Reshaping a minibinder for a phage tail assembly chaperone-like domain

The binder covers a surface of strands and neighboring loops on a phage tail assembly chaperone-like domain-containing protein from Pseudomonadota. A tryptophan and several isoleucines lie there among acidic side chains.

Target sequence: MHIRLTNGNPEKYTVWQLRRDNPQTSFPAEISDSTLADYGVFPVTPTERPDVDPRTERLEEGTPILIDGQWTQQWWIVALTDDEIAARDEAQGDQIRAERTQRLSDTDWTQVDDAPLSNGQKAAWAAYRQALRDIPQQGGFPWDVVWPETP

The 69-residue binder meets this surface with its second and third helices and the loop between them.

Starting binder: SEEEKREAREKAEKLLEAIEKYDPRNEEYRILGKQVIQNFQAFLKKKFTKRSIDYQIQQFRKIKEKLLQ

Predicted structure:
């Protein structure tokens, strides 16, 4: 939210740190921008977060740049390491499998002998449930999954 | 692809060179140019994809336009 200039270099800094670093100073509950400026402390203007690829990228805040008198937030899109990608692949696969388990559980009733379904309807539900079980075999698993439609 | 990453990096380096050659008479623009160069050099030390470097090029082009008005 704020930066402090040290030899012209912006560093992340908070109003809480200002109070802590100046314990002998009686600051009001709301410290004005002009008072902050006396201590080399300036607000950072927020910018819109870019979209990132959820599998391969993360967002990192870059060093603010002074534009038209305003310290302006910068975003960096940073590539994940292979290990980080593998962890995201695993987590995404776990999420898909959990959703599959829920959809199988929600349709268990279609497979009991006394379900109010014709033999054709039972067969359609069984095919649906088999497509669910086959999801991990899809080429797009776990990031581009095709969910079967219910009968 | 690796080819697309190499091309994007080359574009970014050419943009950086153009900013470095800019010699504004206005002190504000000179300071901004220095900040842009430092920020971009710090970004280039990160691992990036073609899409991530294209995004950064677009952002730095917007800043360069302000330097040149």
């Amino acid at each position: 939210m704020h930066i402090r200039l040290t030899n012209g270099n912006p560093e992340k800094y908070t109003v809480w740190q200002l109070r802590r670093d100046n314990p002998q100073t009686s600051f009001p509950a709301e410290i004005s921008d002009s008072t902050l400026a006396d201590y080399g402390v300036f607000p950072v203007t927020p910018t819109e977060r870019p979209d990132v690829d959820p599998r391969t990228e993360r967002l990192e805040e870059g060093t603010p740049i002074l534009i038209d008198g305003q310290w302006t937030q910068q975003w960096w899109i940073v590539a994940l390491t292979d290990d980080e990608i593998a962890a995201r692949d695993e987590a995404q696969g776990d999420q898909i499998r959990a959703e599959r388990t829920q959809r199988l559980s929600d349709t268990d009733w279609t497979q009991v002998d006394d379900a109010p379904l014709s033999n054709g309807q039972k067969a359609a539900w069984a095919a649906y449930r088999q497509a669910l079980r086959d999801i991990p075999q899809q080429g797009g698993f776990p990031w581009d999954v095709v969910w079967p439609e219910t009968p | 692809s690796e080819e697309e990453k190499r091309e994007a990096r080359e574009k970014a380096e050419k943009l950086l060179e153009a900013i470095e050659k800019y010699d504004p008479r206005n002190e504000e623009y000179r300071i901004l140019g220095k900040q842009v160069i430092q920020n971009f050099q710090a970004f280039l030390k990160k691992k990036f994809t073609k899409r991530s470097i294209d995004y950064q090029i677009q952002q730095f082009r917007k800043i360069k336009e302000k330097l040149l008005q």

All structures and binding outcomes here are computed, not measured. Mutations always refer to the binder, and each candidate is made from and compared with the working design, the best so far.

1. What does L32M+S52G do, given that L32 on helix 2 only grazes target I65, L66 and I67, while S52 on helix 3 rests on target I77? Predicted binding is improved, and this becomes the working design. M32 settles against target I67. G52 hardly reaches target I77, but binder R51 now leans on it. Either mutation could be responsible.

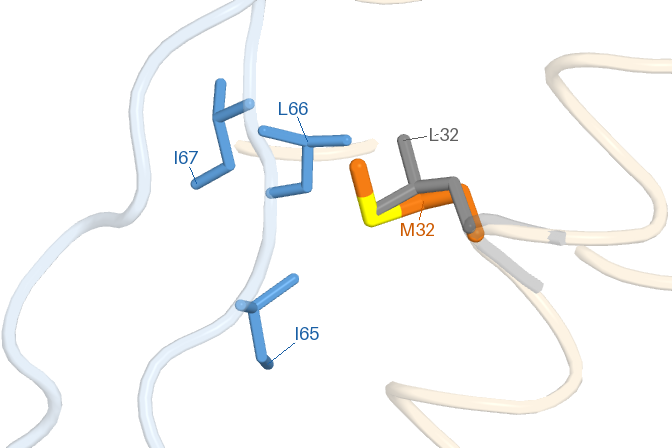
L32M beside target I65, L66 and I67, with the old side chain gray, the new one orange and target residues blue. Dashes in these pictures mark polar contacts in a single prediction; a bond that most other predictions lack is treated as absent in the text.

2. Binder K46, in the loop, pairs with target E60 and touches W76, while R51 on helix 3 pairs with target E57 and touches I77. How does K46V+R51V fare? Predicted binding is sharply reduced, with no reliable placement of the binder. Valine can form neither salt bridge, which probably matters on this acidic surface.

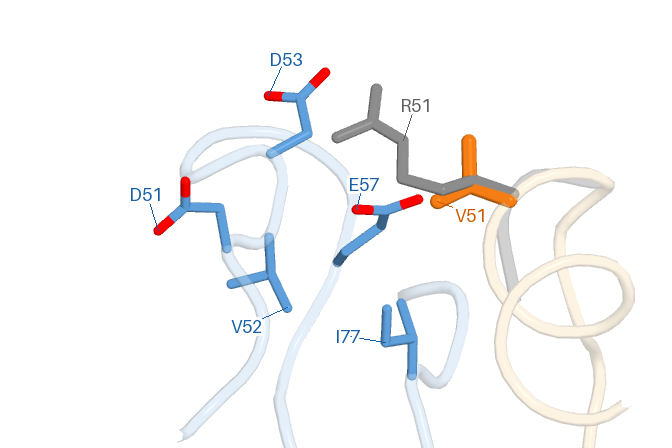
R51V near target D51, E57 and I77.

3. What about N39Y+Q56W? On helix 2, N39 hydrogen-bonds to target W76 and the T63 backbone and touches I65; on helix 3, Q56 bonds to the target W75 backbone. The pair greatly reduces predicted binding. Y39 lies against target I65, Q74 and W76 without the old hydrogen bonds, and W56 finds no lasting partner. The large rings may fit poorly here.

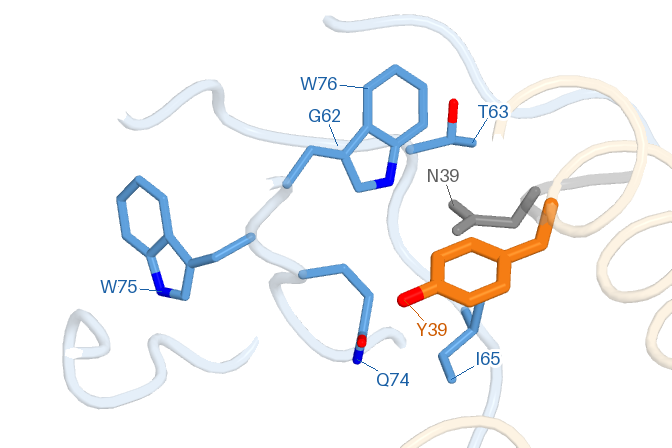
N39Y among target T63, I65, Q74 and W76.

4. M32Q+Y55E replaces the methionine on target I67 and a helix 3 tyrosine spanning target P50, W75 and I77. What follows? Predicted binding is essentially unchanged, so the working design stays. Q32 makes little contact and E55 keeps only target I77. New hydrogen bonds from binder R51 and Q56 to the target backbone may offset the lost packing.

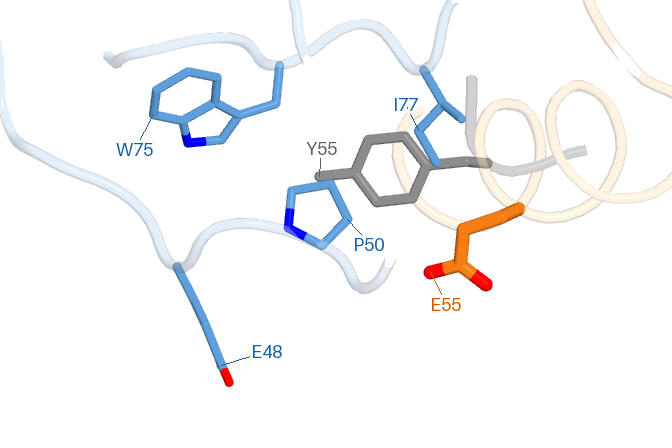
Y55E beside target P50, W75 and I77.

5. How does N39S+R51L do, exchanging the asparagine bonded to target T63 and W76 and the arginine paired with target E57? Predicted binding is strongly reduced, and no convincing complex emerges. Serine may be too short to replace asparagine, and leucine offers the acid no charge.

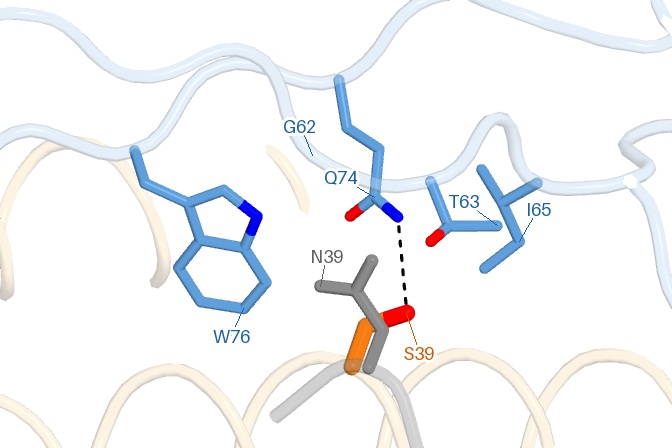
N39S near target T63, I65 and W76.

6. R51K+Q56A alters the partners of target E57 and the W75 backbone. What is the effect? It reduces predicted binding. K51 keeps the salt bridge and A56 touches target W76, but the W75 bond disappears, and binder N39 loses its bond to target W76 and its contact with I65. Keeping the charge is apparently not enough to preserve the surrounding interface.

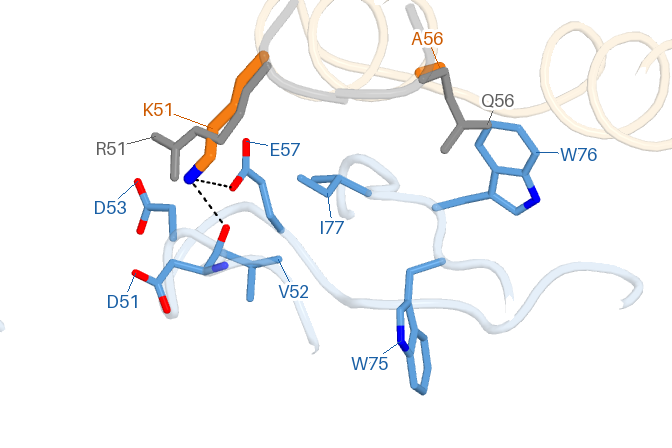
R51K+Q56A with target D51, E57, W75, W76 and I77.

7. What comes of N39E+F60Y, which changes the asparagine on target T63, I65 and W76 and a helix 3 phenylalanine with no regular partner? Predicted binding is improved, and both mutations are kept. E39 hydrogen-bonds to both the backbone and side chain of target T63, while Y60 only brushes target I65 and W76. The fuller grip on T63 is a plausible cause, though the pair cannot be separated.

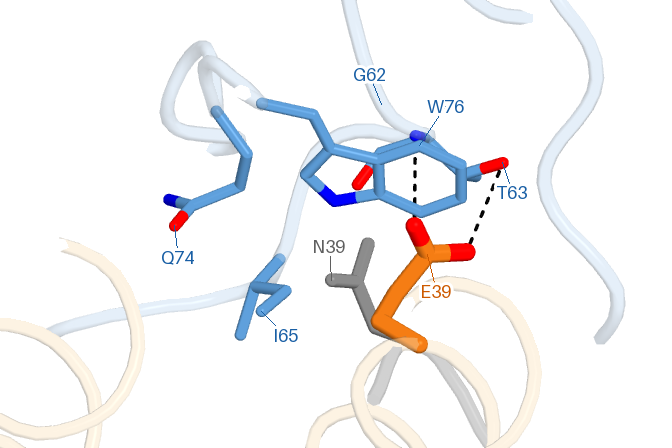
N39E facing target T63, I65 and W76.

8. Binder R51 now touches target V52 while pairing with E57, and binder Q56 rests on target W76. Where does R51N+Q56L lead? Predicted binding is greatly reduced, and the binder's position becomes uncertain. A short, neutral asparagine probably cannot stand in for the salt bridge.

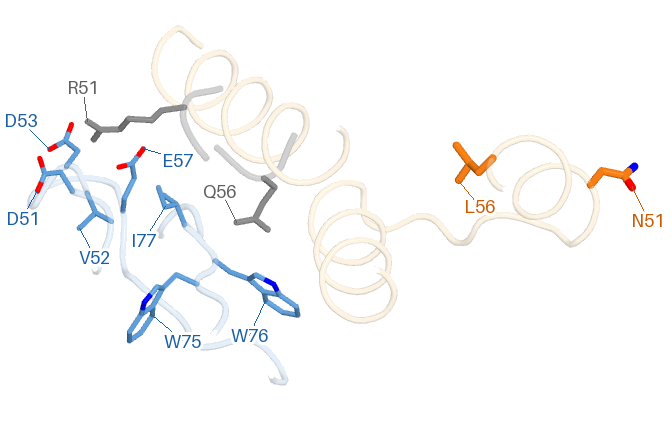
R51N+Q56L, laid onto the earlier design's pose, near target V52, E57 and W76.

9. E39N+G52S restores two starting residues, replacing the glutamate on target T63 and the glycine beside target I77. How does it compare? Predicted binding is reduced. N39 bonds to target T63 and W76, and S52 meets target I77 again, so the contacts offer no clear explanation. The result suggests that at least one of binder E39 and G52 is useful.

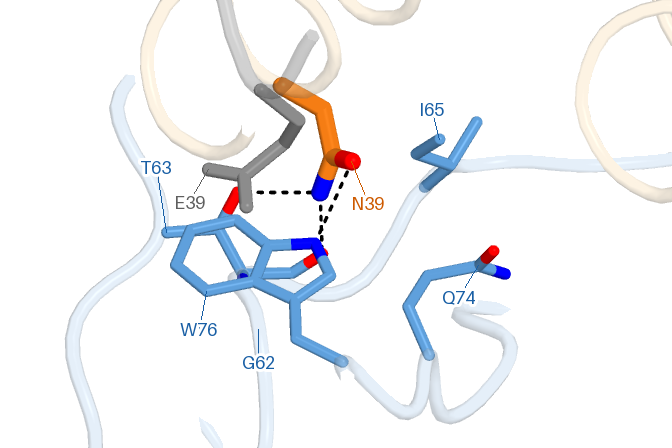
E39N beside target T63, I65 and W76.

10. The binder's loop residue T49 hydrogen-bonds to target E57 and touches A79, and binder R51 pairs with the same acid. What happens with T49R+R51E? Predicted binding is sharply reduced, leaving no dependable pose. E51 would likely repel target E57, and an arginine two positions away does not appear to compensate.

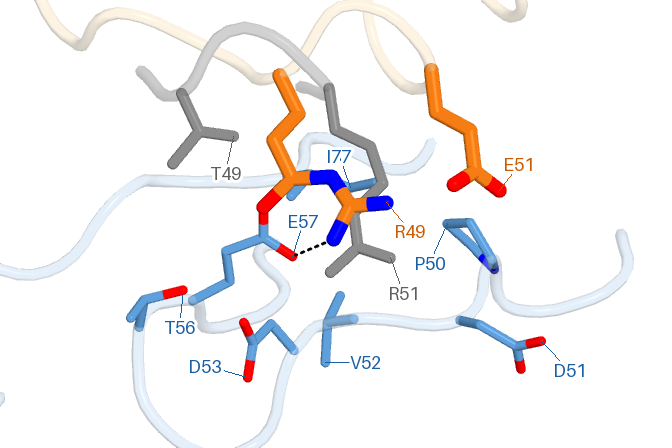
T49R+R51E around target D51, D53, E57 and I77.

11. What does E28S+K47S change? E28 on helix 2 touches target L66 and bonds to the G69 backbone, while loop residue K47 lies on target A79 and bonds to the backbones of A79 and L80. This candidate has reduced predicted binding. S28 scarcely reaches target L66, and S47 retains only the backbone-to-backbone bond with target A79. Longer side chains seem useful at one or both edges.

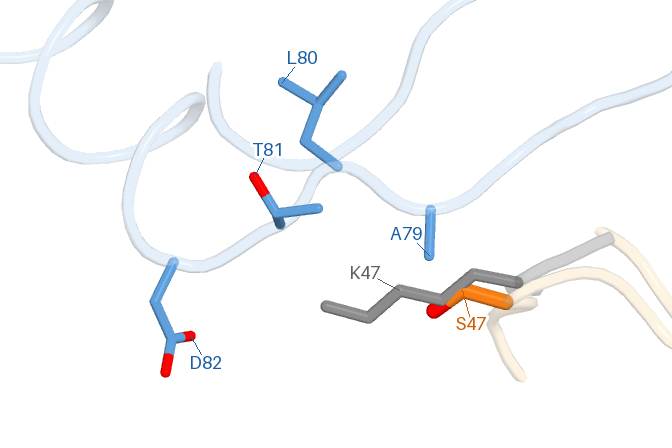
K47S alongside target A79, L80, T81 and D82.

12. How does R51F+Y60M fare, replacing the arginine on target V52 and E57 and the tyrosine skimming target I65 and W76? Predicted binding is heavily reduced, and the binder cannot be placed with confidence. Phenylalanine supplies bulk without charge, so the missing salt bridge is again the likely problem.

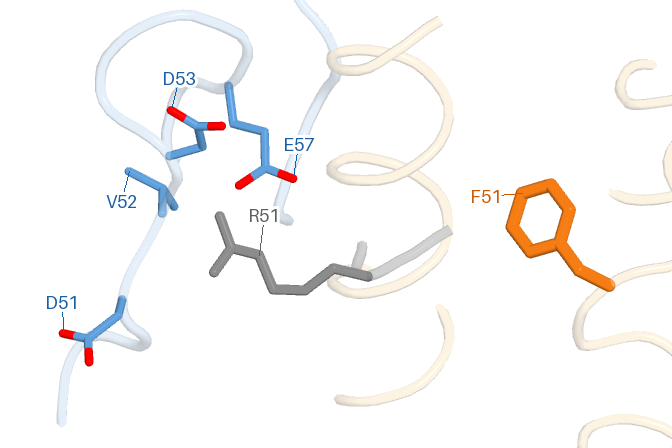
R51F, laid onto the earlier design's pose, near target V52 and E57.

13. V36 on helix 2 sits against target I65, and binder R51 still pairs with target E57. What is the result of V36I+R51Q? Predicted binding is much reduced. I36 keeps the contact with target I65, while Q51 touches target E57 and bonds to the D51 backbone. Neutral polar contacts appear to be a poor substitute for the charge pair.

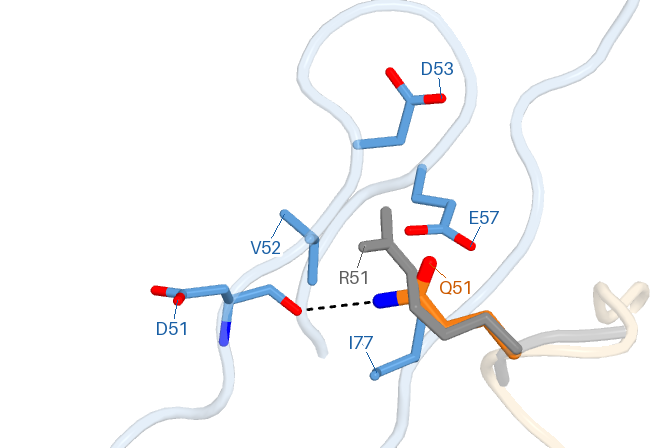
R51Q with target D51, V52 and E57.

14. What about K46L+T49A in the loop, where K46 pairs with target E60, touches W76 and sits near R58, and T49 bonds to target E57? Predicted binding is severely reduced, with no trustworthy arrangement of the complex. Losing both links to target acids probably outweighs any relief from repulsion by target R58.

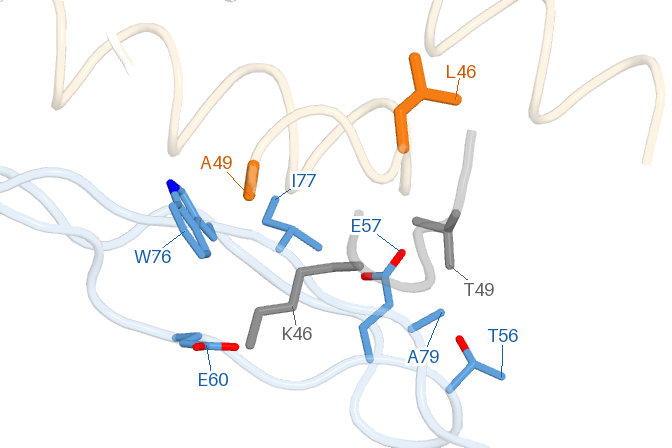
K46L+T49A, laid onto the earlier design's pose, with target E57, E60, W76 and A79.

15. E39H+F48W swaps the glutamate bonded to target T63 and a loop phenylalanine that grazes target I77 and A79. Does it matter? Predicted binding is about unchanged, and neither mutation is kept. H39 bonds to target W76 and the T63 backbone, while W48 has no stable contact. Histidine seems able to fill glutamate's hydrogen-bonding role.

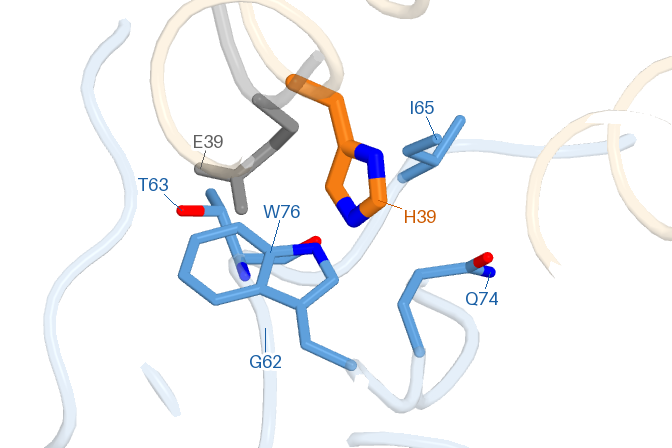
E39H among target T63, I65, Q74 and W76.

16. What does M32L+Q41R do on helix 2, where M32 rests on target I67 and Q41 has no consistent partner? Predicted binding is improved, and both mutations join the working design. L32 lies on target I65, and R41 makes no lasting contact. Binder Y29 gains a bond to target D68, binder F40 meets target W76, and binder E39 now bonds to target Q74 instead of T63. A small shift in seating or added positive charge near an acidic target could explain the gain.

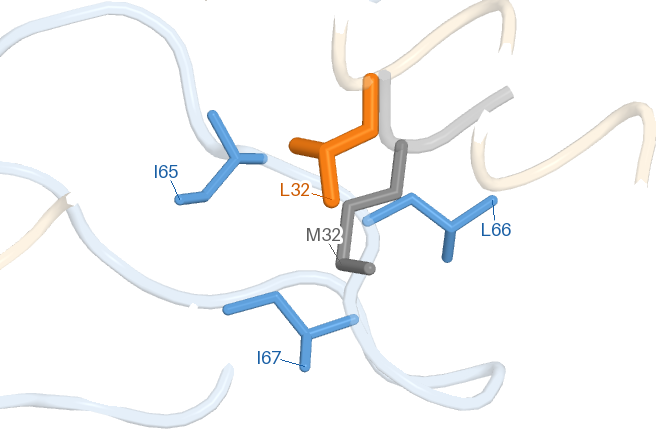
M32L beside target I65, L66 and I67.

Candidate 16 is the best design overall, with predicted binding greatly improved over the start. It carries N39E+Q41R+S52G+F60Y, and position 32 is back to leucine.

Final binder: SEEEKREAREKAEKLLEAIEKYDPRNEEYRILGKQVIQEFRAFLKKKFTKRGIDYQIQQYRKIKEKLLQ

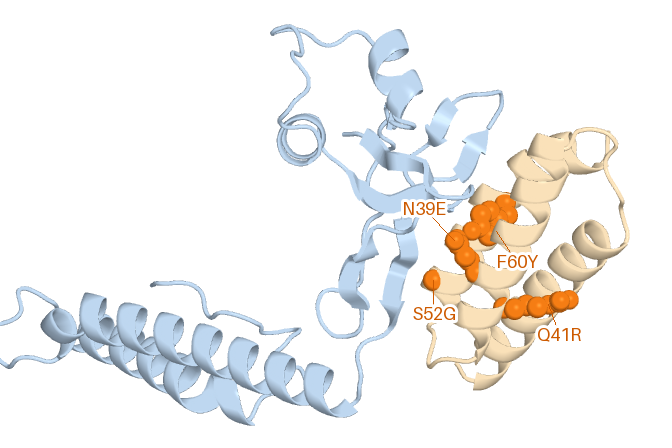
The whole final complex, with the target pale blue, the binder pale orange and side chains that differ from the start as orange spheres.

The predictions favor a binder that meets target E57 with arginine at position 51 and a hydrogen-bonding threonine at 49. Every candidate that replaces R51 has reduced predicted binding, least so with lysine, although each also carries a second mutation. Lysines at binder positions 46 and 47 and glutamate at 28 look worth keeping, with the same caveat.

Across the strands, the final model covers target W76 and I77 with the binder's aromatic F40, F43, Y55 and Y60, and target I65 and I67 with the binder's aliphatic L32 and I63, though positions 32 and 55 tolerate polar replacements. Binder position 39 appears to suit a medium-sized hydrogen-bonding residue such as glutamate or histidine, with glycine at 52. The predictions argue against a neutral or acidic residue at 51, large aromatics at 39 and 56 together, and stripping the loop of the polar side chains that face the target's acids.